Recognition of a streptococcal conjugative transposon membrane protein by an antibody Fv

An asparagine near the C-terminus of this Streptococcus conjugative transposon membrane protein offers an amide that can both donate and accept hydrogen bonds. Around it lies an uncharged, mostly helical surface of threonines, glutamines and small aliphatic residues, drawn from both ends of the sequence. The binder is an antibody Fv of 226 residues. All structures and outcomes described here are predictions from computation, and none has been checked by experiment.

Target: MQLFQQIVTYLGAAGTMIGLFGVWMGWQDFSAGKINENAMQQSKGQTAMIYGGLTAAVSAGIATAIVTQMNALGL

Starting Fv: VH: QVQLKQSGPGLVQPSQSLSITCTVSGFSLSDYLMHWVRQSPGKGLEWLGVIWATGKTAYNTPFTSRLSINKDNSKSQVFFKMNSLQSNDTAIYYCARTNSPSELALGYWGQGTLVTVSA VL: DILLTQSPVILSVSPGERVSFSCRASQSVLQLLHWYQQRTNGSPRLLIKYASELVDGIPSRFSGSGSGTDFTLSINSVESEDIADYYCQQQYGPPYTFGAGTKLELK

In silico complex, binder last:
């Protein structure tokens, strides 16, 4: 019971960190693209930031939803 | 019109038992979780226990030996019984329902029952 | 048991000011943290569910933020009707503990 909640919480945190690394790497590409006047690199950076942010939000949301259902069902 | 109505105030002698009835209307007890929470000057808000829609219960650890929560779905009543009361059990006791069947937050609260344990 | 620490114990502010209430959990509770208001002689009233979701019927001046261990309830322009005690509660797992509360008062 408590172990499952901790595992779910940990996995949610790991997914959030992966998503935030995606945001950070995307910013590096966007910034470099601005400096080098490279539109393709800017676009790749923006896409990476968007999907990195989504990965982080979805990971946190799924962890909360699982723990919510465990408590609602009394597991 | 969701309503939770609790039995009136109580004066309880030390070592005696407390019984509170929470009568509900506007929803079915078979669909929702019901919680019990008390409030005292010394400890503030303190969670006591829960009864799931299925009738399963869980209690806060200090109360597992003396607290019983039951319900009667057909009468729309939740019953709270606590034994061996002492003066530090003086508090306002609340029943509360979750905001929705799938949510955990306590969106609906009874009016509270003041329970005084004489010294 | 998961300990919820609310700070400060008392907030004194002037009407119209922005005020923030802090709740810190002893371990991650994800977003399973709820905020309640309790006026004198009243039952607790749910304000914010799941850290940030405003409950139907609650004025939009209330907002919540945070995840994991650090949570904040905010009122962007305090009104006299907001004078009350404010509590956080975690529902990550039983026992579903409450914070000790923060009292809001007007100067």
């Amino acid at each position: 019971m408590q172990l499952f909640q901790q595992i779910v919480t940990y996995l949610g945190a790991a997914g959030t960190m992966i998503g935030l690394f995606g945001v950070w790497m995307g910013w590096q590409d966007f910034s470099a693209g601005k400096i080098n006047e490279n539109a393709m690199q800017q676009s790749k950076g923006q896409t990476a930031m968007i999907y990195g942010g989504l990965t982080a939000a979805v990971s946190a949301g799924i962890a909360t939803a699982i723990v919510t259902q465990m408590n609602a069902l009394g597991l | 019109q969701v309503q939770l109505k609790q039995s009136g105030p109580g004066l309880v002698q030390p070592s005696q038992s407390l019984s509170i009835t929470c009568t509900v209307s506007g929803f079915s007890l078979s669909d929702y979780l019901m919680h019990w929470v008390r409030q005292s000057p010394g400890k503030g808000l303190e969670w006591l226990g829960v009864i799931w829609a299925t009738g399963k219960t869980a209690y806060n650890t200090p109360f597992t030996s003396r607290l019983s929560i039951n319900k009667d779905n057909s009468k729309s009543q939740v019953f709270f019984k606590m034994n061996s009361l002492q003066s530090n059990d003086t508090a306002i006791y609340y029943c509360a329902r979750t905001n929705s069947p799938s949510e955990l937050a306590l969106g609906y609260w009874g009016q509270g029952t003041l329970v005084t344990v004489s010294a | 048991d998961i300990l919820l620490t609310q700070s400060p114990v008392i907030l004194s502010v002037s009407p119209g000011e922005r005020v923030s209430f802090s709740c810190r959990a002893s371990q991650s509770v994800l977003q399973l943290l709820h905020w309640y208001q309790q006026r004198t002689n009243g039952s607790p009233r749910l304000l914010i569910k799941y850290a940030s979701e405003l409950v139907d019927g609650i004025p939009s001046r209330f907002s919540g933020s945070g995840s994991g261990t650090d949570f904040t309830l905010s009122i962007n322009s305090v009104e006299s009707e907001d004078i009350a005690d404010y509590y956080c509660q975690q529902q990550y797992g039983p026992p579903y503990t409450f914070g000790a509360g923060t009292k809001l008062e007007l100067k």

Numbering is sequential along each chain. Antibody residues are marked HC (heavy chain) or LC (light chain), and unmarked residues belong to the target. Each candidate is made from and compared with the best design so far, called the reference.

In the starting design, N71 forms hydrogen bonds with the backbones of LC Q91 and LC Y92 and with LC Y96, all in CDR-L3. LC L30 and LC L32 of CDR-L1 lie over the helical patch around T64 and V67. HC L104 of CDR-H3 rests against T68, N71 and A72, while HC W52 and HC K56 of CDR-H2 meet the target's tail.

The first candidate combines HC L104E, LC L32Y and LC G93R, and predicted binding is much weaker. In the reference, HC L104 covers T68, N71 and A72, LC L32 covers T64, V67 and T68, and LC G93 only grazes Q5 and N71. The candidate cannot be placed reliably, so its contacts are unknown. A carboxylate with no positive partner and a bulky ring against the helix are both plausible burdens.

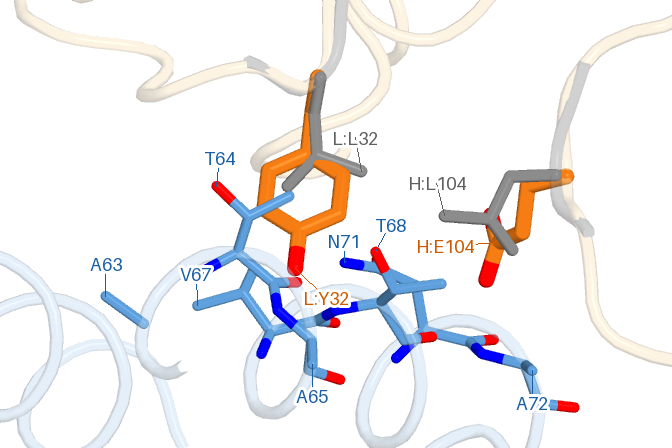
HC L104E and LC L32Y, laid onto the reference pose near T64, V67, T68 and N71, with old side chains gray, new ones orange and target residues blue. Here and below, any dashes link polar atoms that lie close in one sampled model; the text follows the consensus of the predictions, so the two can differ.

With HC S102R, HC L104V and LC L30M, predicted binding is weaker. HC R102 forms hydrogen bonds with Q69, which the serine only brushed. HC V104 and LC M30 reach the same residues as the leucines they replace, while LC Q31 loses contact with T64. The contacts do not readily explain the decline, although a shorter valine or a more flexible methionine may fit less closely.

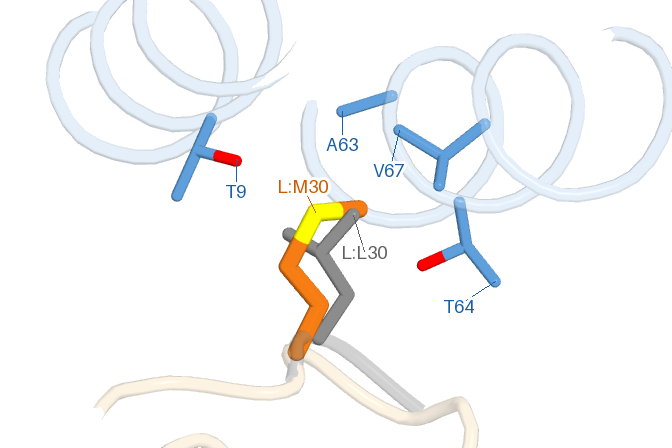
LC L30M beside T9, A63, T64 and V67.

Pairing LC L30V with LC G93A gives weaker predicted binding. The leucine spans T9, A63, T64 and V67, whereas the valine reaches only T9 and T64. LC A93 barely meets N71, and around it LC Y92 no longer rests on T9 and LC Y96 releases N71. Lost reach in CDR-L1 or a shift of CDR-L3 could account for the result.

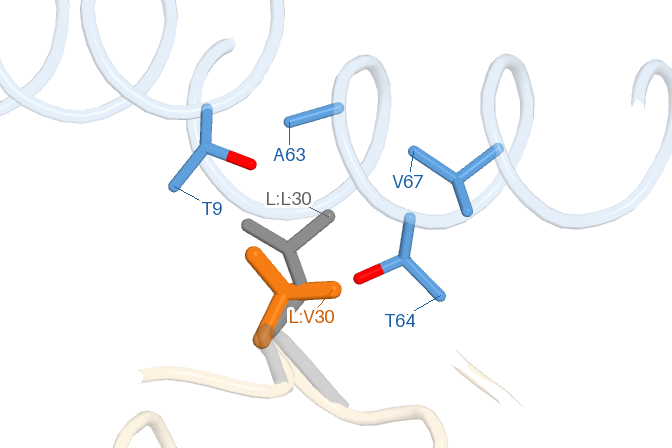
LC L30V with T9, A63, T64 and V67.

The next candidate carries HC W52Y, LC S28W and LC L32I, and its predicted binding is stronger. HC Y52 gives up the tryptophan's hydrogen bonding to the backbone of N71 and A72 but lies along A72, L73 and G74. LC W28 sets a broad ring against T9, which the serine hardly reached. LC I32 keeps T64 and V67 but leaves T68, which now forms a hydrogen bond with LC Y50 of CDR-L2. The added nonpolar coverage may outweigh the lost hydrogen bonds, though no substitution can be credited alone. All three pass into the new reference.

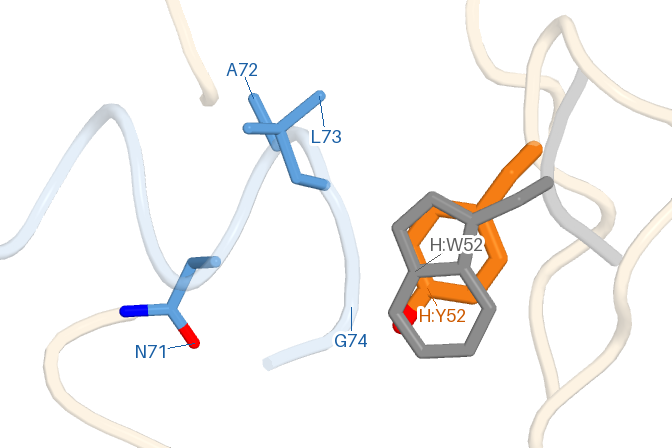
HC W52Y next to N71, A72, L73 and G74.

HC L33H, HC K56Y and HC L104S together make predicted binding much weaker. In the reference, HC L33 of CDR-H1 and HC L104 both lie against A72, and HC K56 forms a hydrogen bond with the backbone of G74. No dependable complex emerges for the candidate. Replacing both leucines with polar residues probably strips the nonpolar surround from the methyl group of A72.

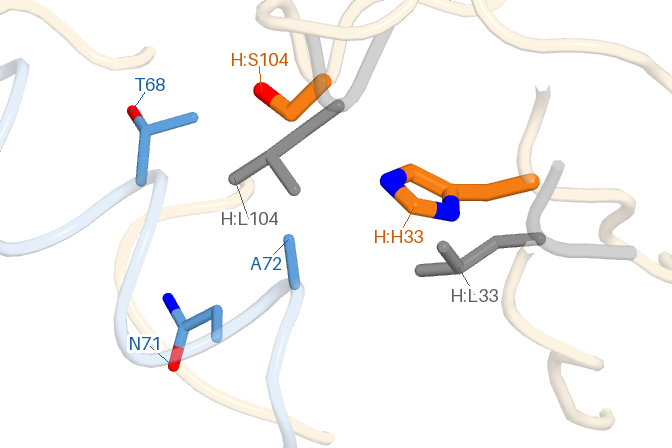
HC L104S and HC L33H near T68, N71 and A72.

For HC L33K, HC Y52S and LC I32V, predicted binding is much weaker, with no trustworthy arrangement of the partners. The original residues cover A72, the tail through G74, and T64 and V67, respectively. Serine cannot supply the flat face of a tyrosine, valine is a carbon shorter than isoleucine, and lysine adds a charge, so several losses may compound.

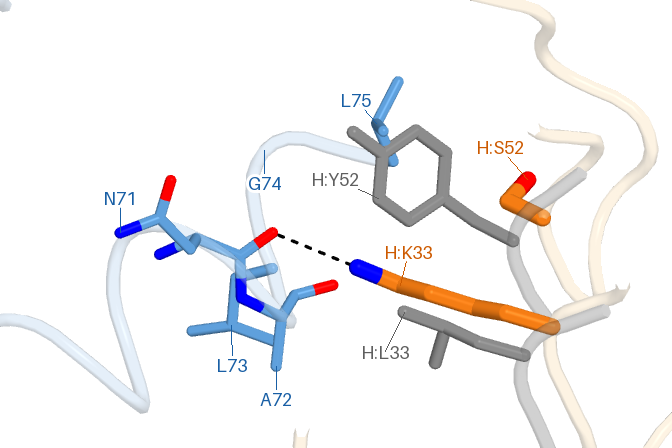
HC L33K and HC Y52S alongside the target segment from N71 to L75.

Introducing HC Y52W, LC W28S and LC Y92V leads to weaker predicted binding. HC W52 recovers its hydrogen bonding to the target backbone, but LC S28 only skims T9 and A13. LC V92 keeps V67 and the backbone hydrogen bond to N71 while losing the tyrosine's contacts with Q5 and T9. Both aromatic rings thus leave the N-terminal helix at once, a likely cost.

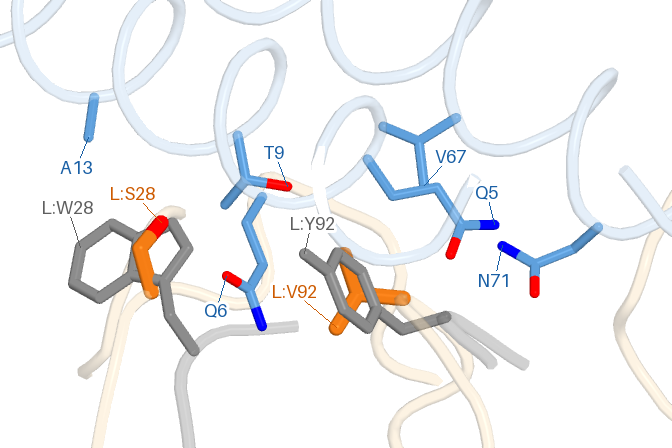
LC Y92V and LC W28S with Q5, T9, A13, V67 and N71.

When LC Y92V is combined with LC G93M and LC P94R, predicted binding is stronger. LC V92 again holds N71 through its backbone, an interaction that does not need the ring. Where glycine and proline made only glancing contact, LC M93 lies against Q2 and Q6, and LC R94 lies against Q2 and forms hydrogen bonds with it and with the backbone of L75. LC Y96 loses its hold on N71. The long side chains appear to compensate by reaching the target's two termini, and all three substitutions are carried forward.

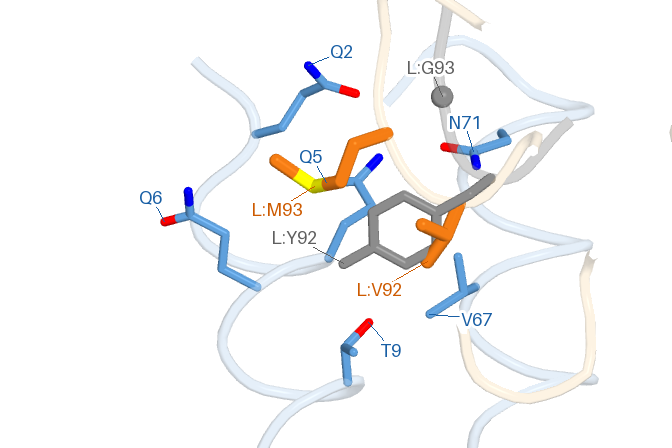
LC Y92V and LC G93M near Q2, Q5, Q6, T9, V67 and N71.

Two reversions, HC Y52W and LC R94P, leave predicted binding much weaker. The tryptophan regains its hydrogen bonding to N71 and A72, but the proline makes no lasting contact, and LC M93 also loses Q2. Proline lacks both a backbone NH and arginine's reach, so the lost hold on the termini is a likely cause, although the tryptophan may contribute.

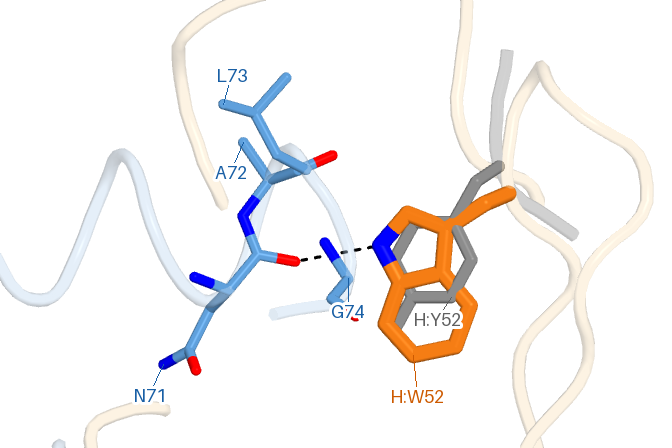
HC Y52W with N71, A72, L73 and G74.

The candidate with HC L33W, LC L30Y and LC R94Q shows much weaker predicted binding, and its orientation is uncertain. Large rings replace leucines that sit against A72 and against T9, A63 and V67, and may crowd these spots. Glutamine is also shorter than arginine and may be unable to bridge Q2 and L75.

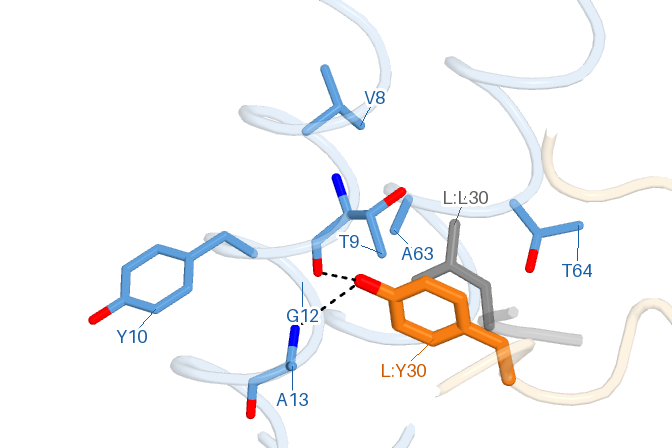
LC L30Y amid T9, G12, A13, A63 and T64.

After HC Y52F, LC L30K and LC Y96F, predicted binding is much weaker, and no reliable complex is found. The phenylalanines each remove only a hydroxyl, one from the ring on the tail and one from a ring that scarcely meets N71. The lysine is the more drastic change, bringing a charge to the position facing T9, A63 and V67, and is the likelier cause.

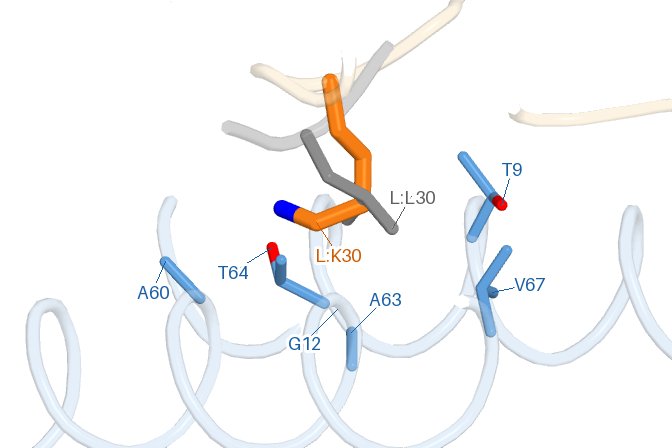
LC L30K near T9, G12, A63, T64 and V67.

HC K56S, LC L30T and LC Y96T leave predicted binding essentially unchanged. HC S56 drops the hydrogen bond to G74, and LC T96 has no persistent contact. LC T30 keeps T9 and trades A63 and V67 for a hydrogen bond to T64, which LC Q31 also contacts again. A small polar residue therefore seems acceptable at LC 30, and neither HC K56 nor LC Y96 looks essential here. The reference stays as it is.

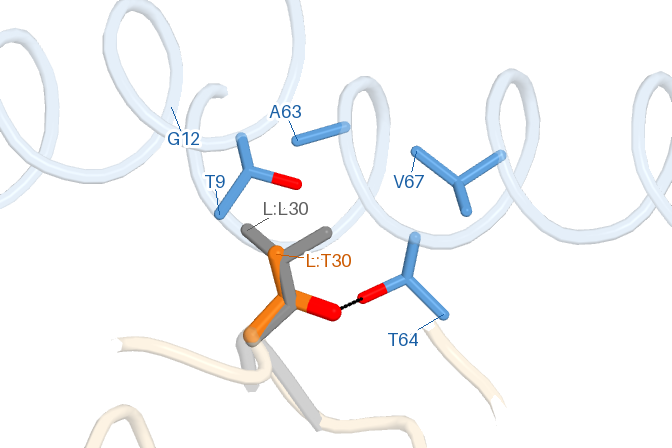
LC L30T beside T9, A63, T64 and V67.

Combining HC S102G, LC L30K and LC R94Y produces much weaker predicted binding, with no well-defined complex. HC S102 only brushes T68, so little direct contact is at stake there. The lysine again faces an uncharged patch, and the tyrosine displaces the arginine that links Q2 and L75. Either could explain the loss.

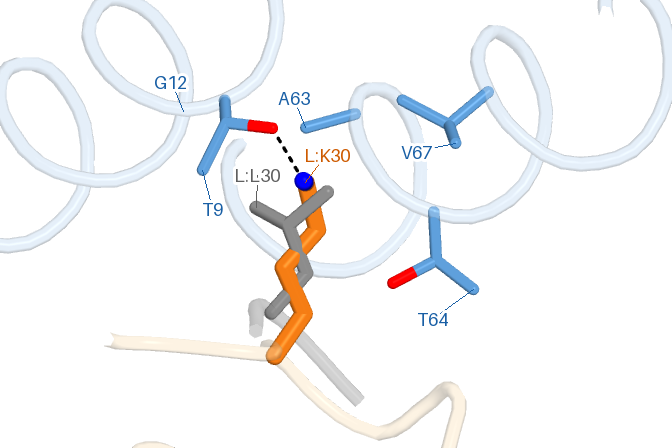
LC L30K with T9, G12, A63, T64 and V67.

With HC L33R, HC Y52F and LC Y50L, predicted binding is about the same, and the reference is kept. HC R33 maintains contact with A72 and adds a hydrogen bond to its backbone, so a charge can be accommodated at this position. HC F52 covers the same residues as the tyrosine, suggesting that the ring matters more than the hydroxyl. LC L50 hardly reaches T64 and T68 and loses the hydrogen bond to T68, which may offset any gain.

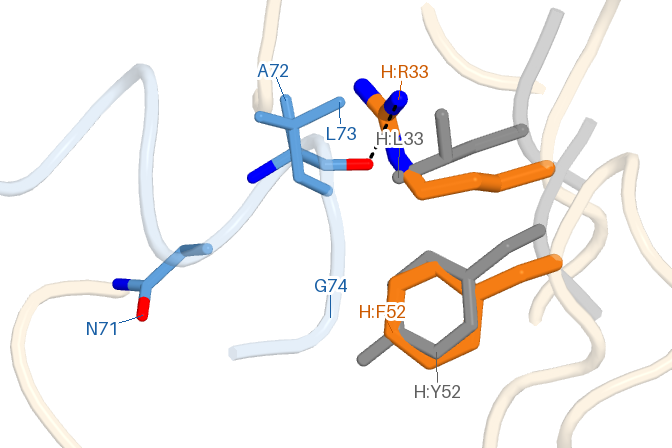
HC Y52F and HC L33R near N71, A72, L73 and G74.

The pair LC L30N and LC Q31L yields stronger predicted binding. LC N30 gives up the leucine's close contact with T9, A63 and V67 and sits lightly between the helices. LC L31 settles against A60 and T64, which the glutamine only grazed, and forms a hydrogen bond to T64 through its backbone. The nonpolar contact in effect moves one position along the loop, where it seems to suit the helix better. Both substitutions are retained.

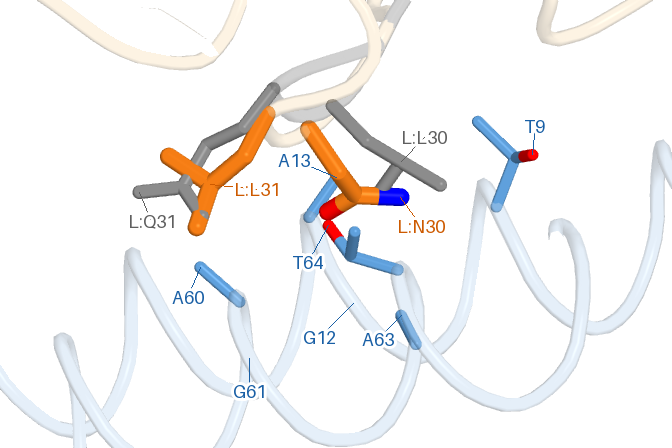
LC L30N and LC Q31L with T9, G12, A13, A60, A63 and T64.

This candidate is the best design overall, with a confidently modelled interface and much stronger predicted binding than the start. It carries HC W52Y and LC S28W, L30N, Q31L, L32I, Y92V, G93M and P94R.

Final Fv: VH: QVQLKQSGPGLVQPSQSLSITCTVSGFSLSDYLMHWVRQSPGKGLEWLGVIYATGKTAYNTPFTSRLSINKDNSKSQVFFKMNSLQSNDTAIYYCARTNSPSELALGYWGQGTLVTVSA VL: DILLTQSPVILSVSPGERVSFSCRASQWVNLILHWYQQRTNGSPRLLIKYASELVDGIPSRFSGSGSGTDFTLSINSVESEDIADYYCQQQVMRPYTFGAGTKLELK

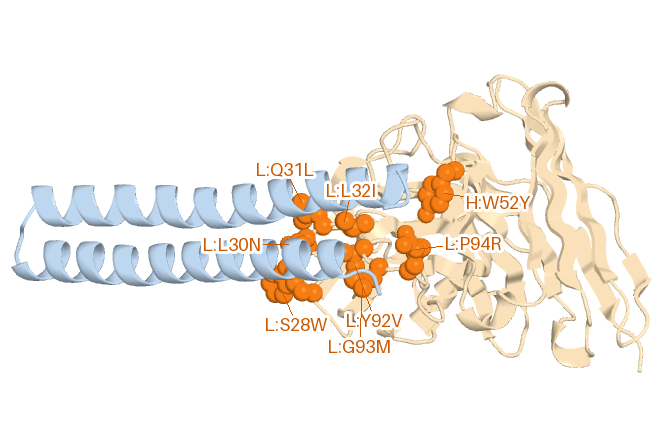
The whole final complex, with the target pale blue, the binder pale orange and side chains that differ from the start as orange spheres.

The predictions favor a binder that holds N71 through the backbone of LC 91 and LC 92 and covers the neighboring small residues with nonpolar side chains. Leucine at HC 104 and HC 33 surrounds A72, and tyrosine or phenylalanine at HC 52 lies along the tail. Tryptophan at LC 28 covers T9, A13 and T16, leucine at LC 31 and isoleucine at LC 32 cover A60, T64 and V67, and tyrosine at LC 50 forms a hydrogen bond with T68. Methionine at LC 93 and arginine at LC 94 extend the interface to the N-terminal glutamines, while LC 30 accepts a small, neutral polar residue.

The predictions disfavor lysine or a large ring at LC 30, smaller or polar replacements at HC 104, serine or a return to tryptophan at HC 52, and loss of the arginine at LC 94. Because the substitutions come in groups, each of these preferences is an inference from the series as a whole.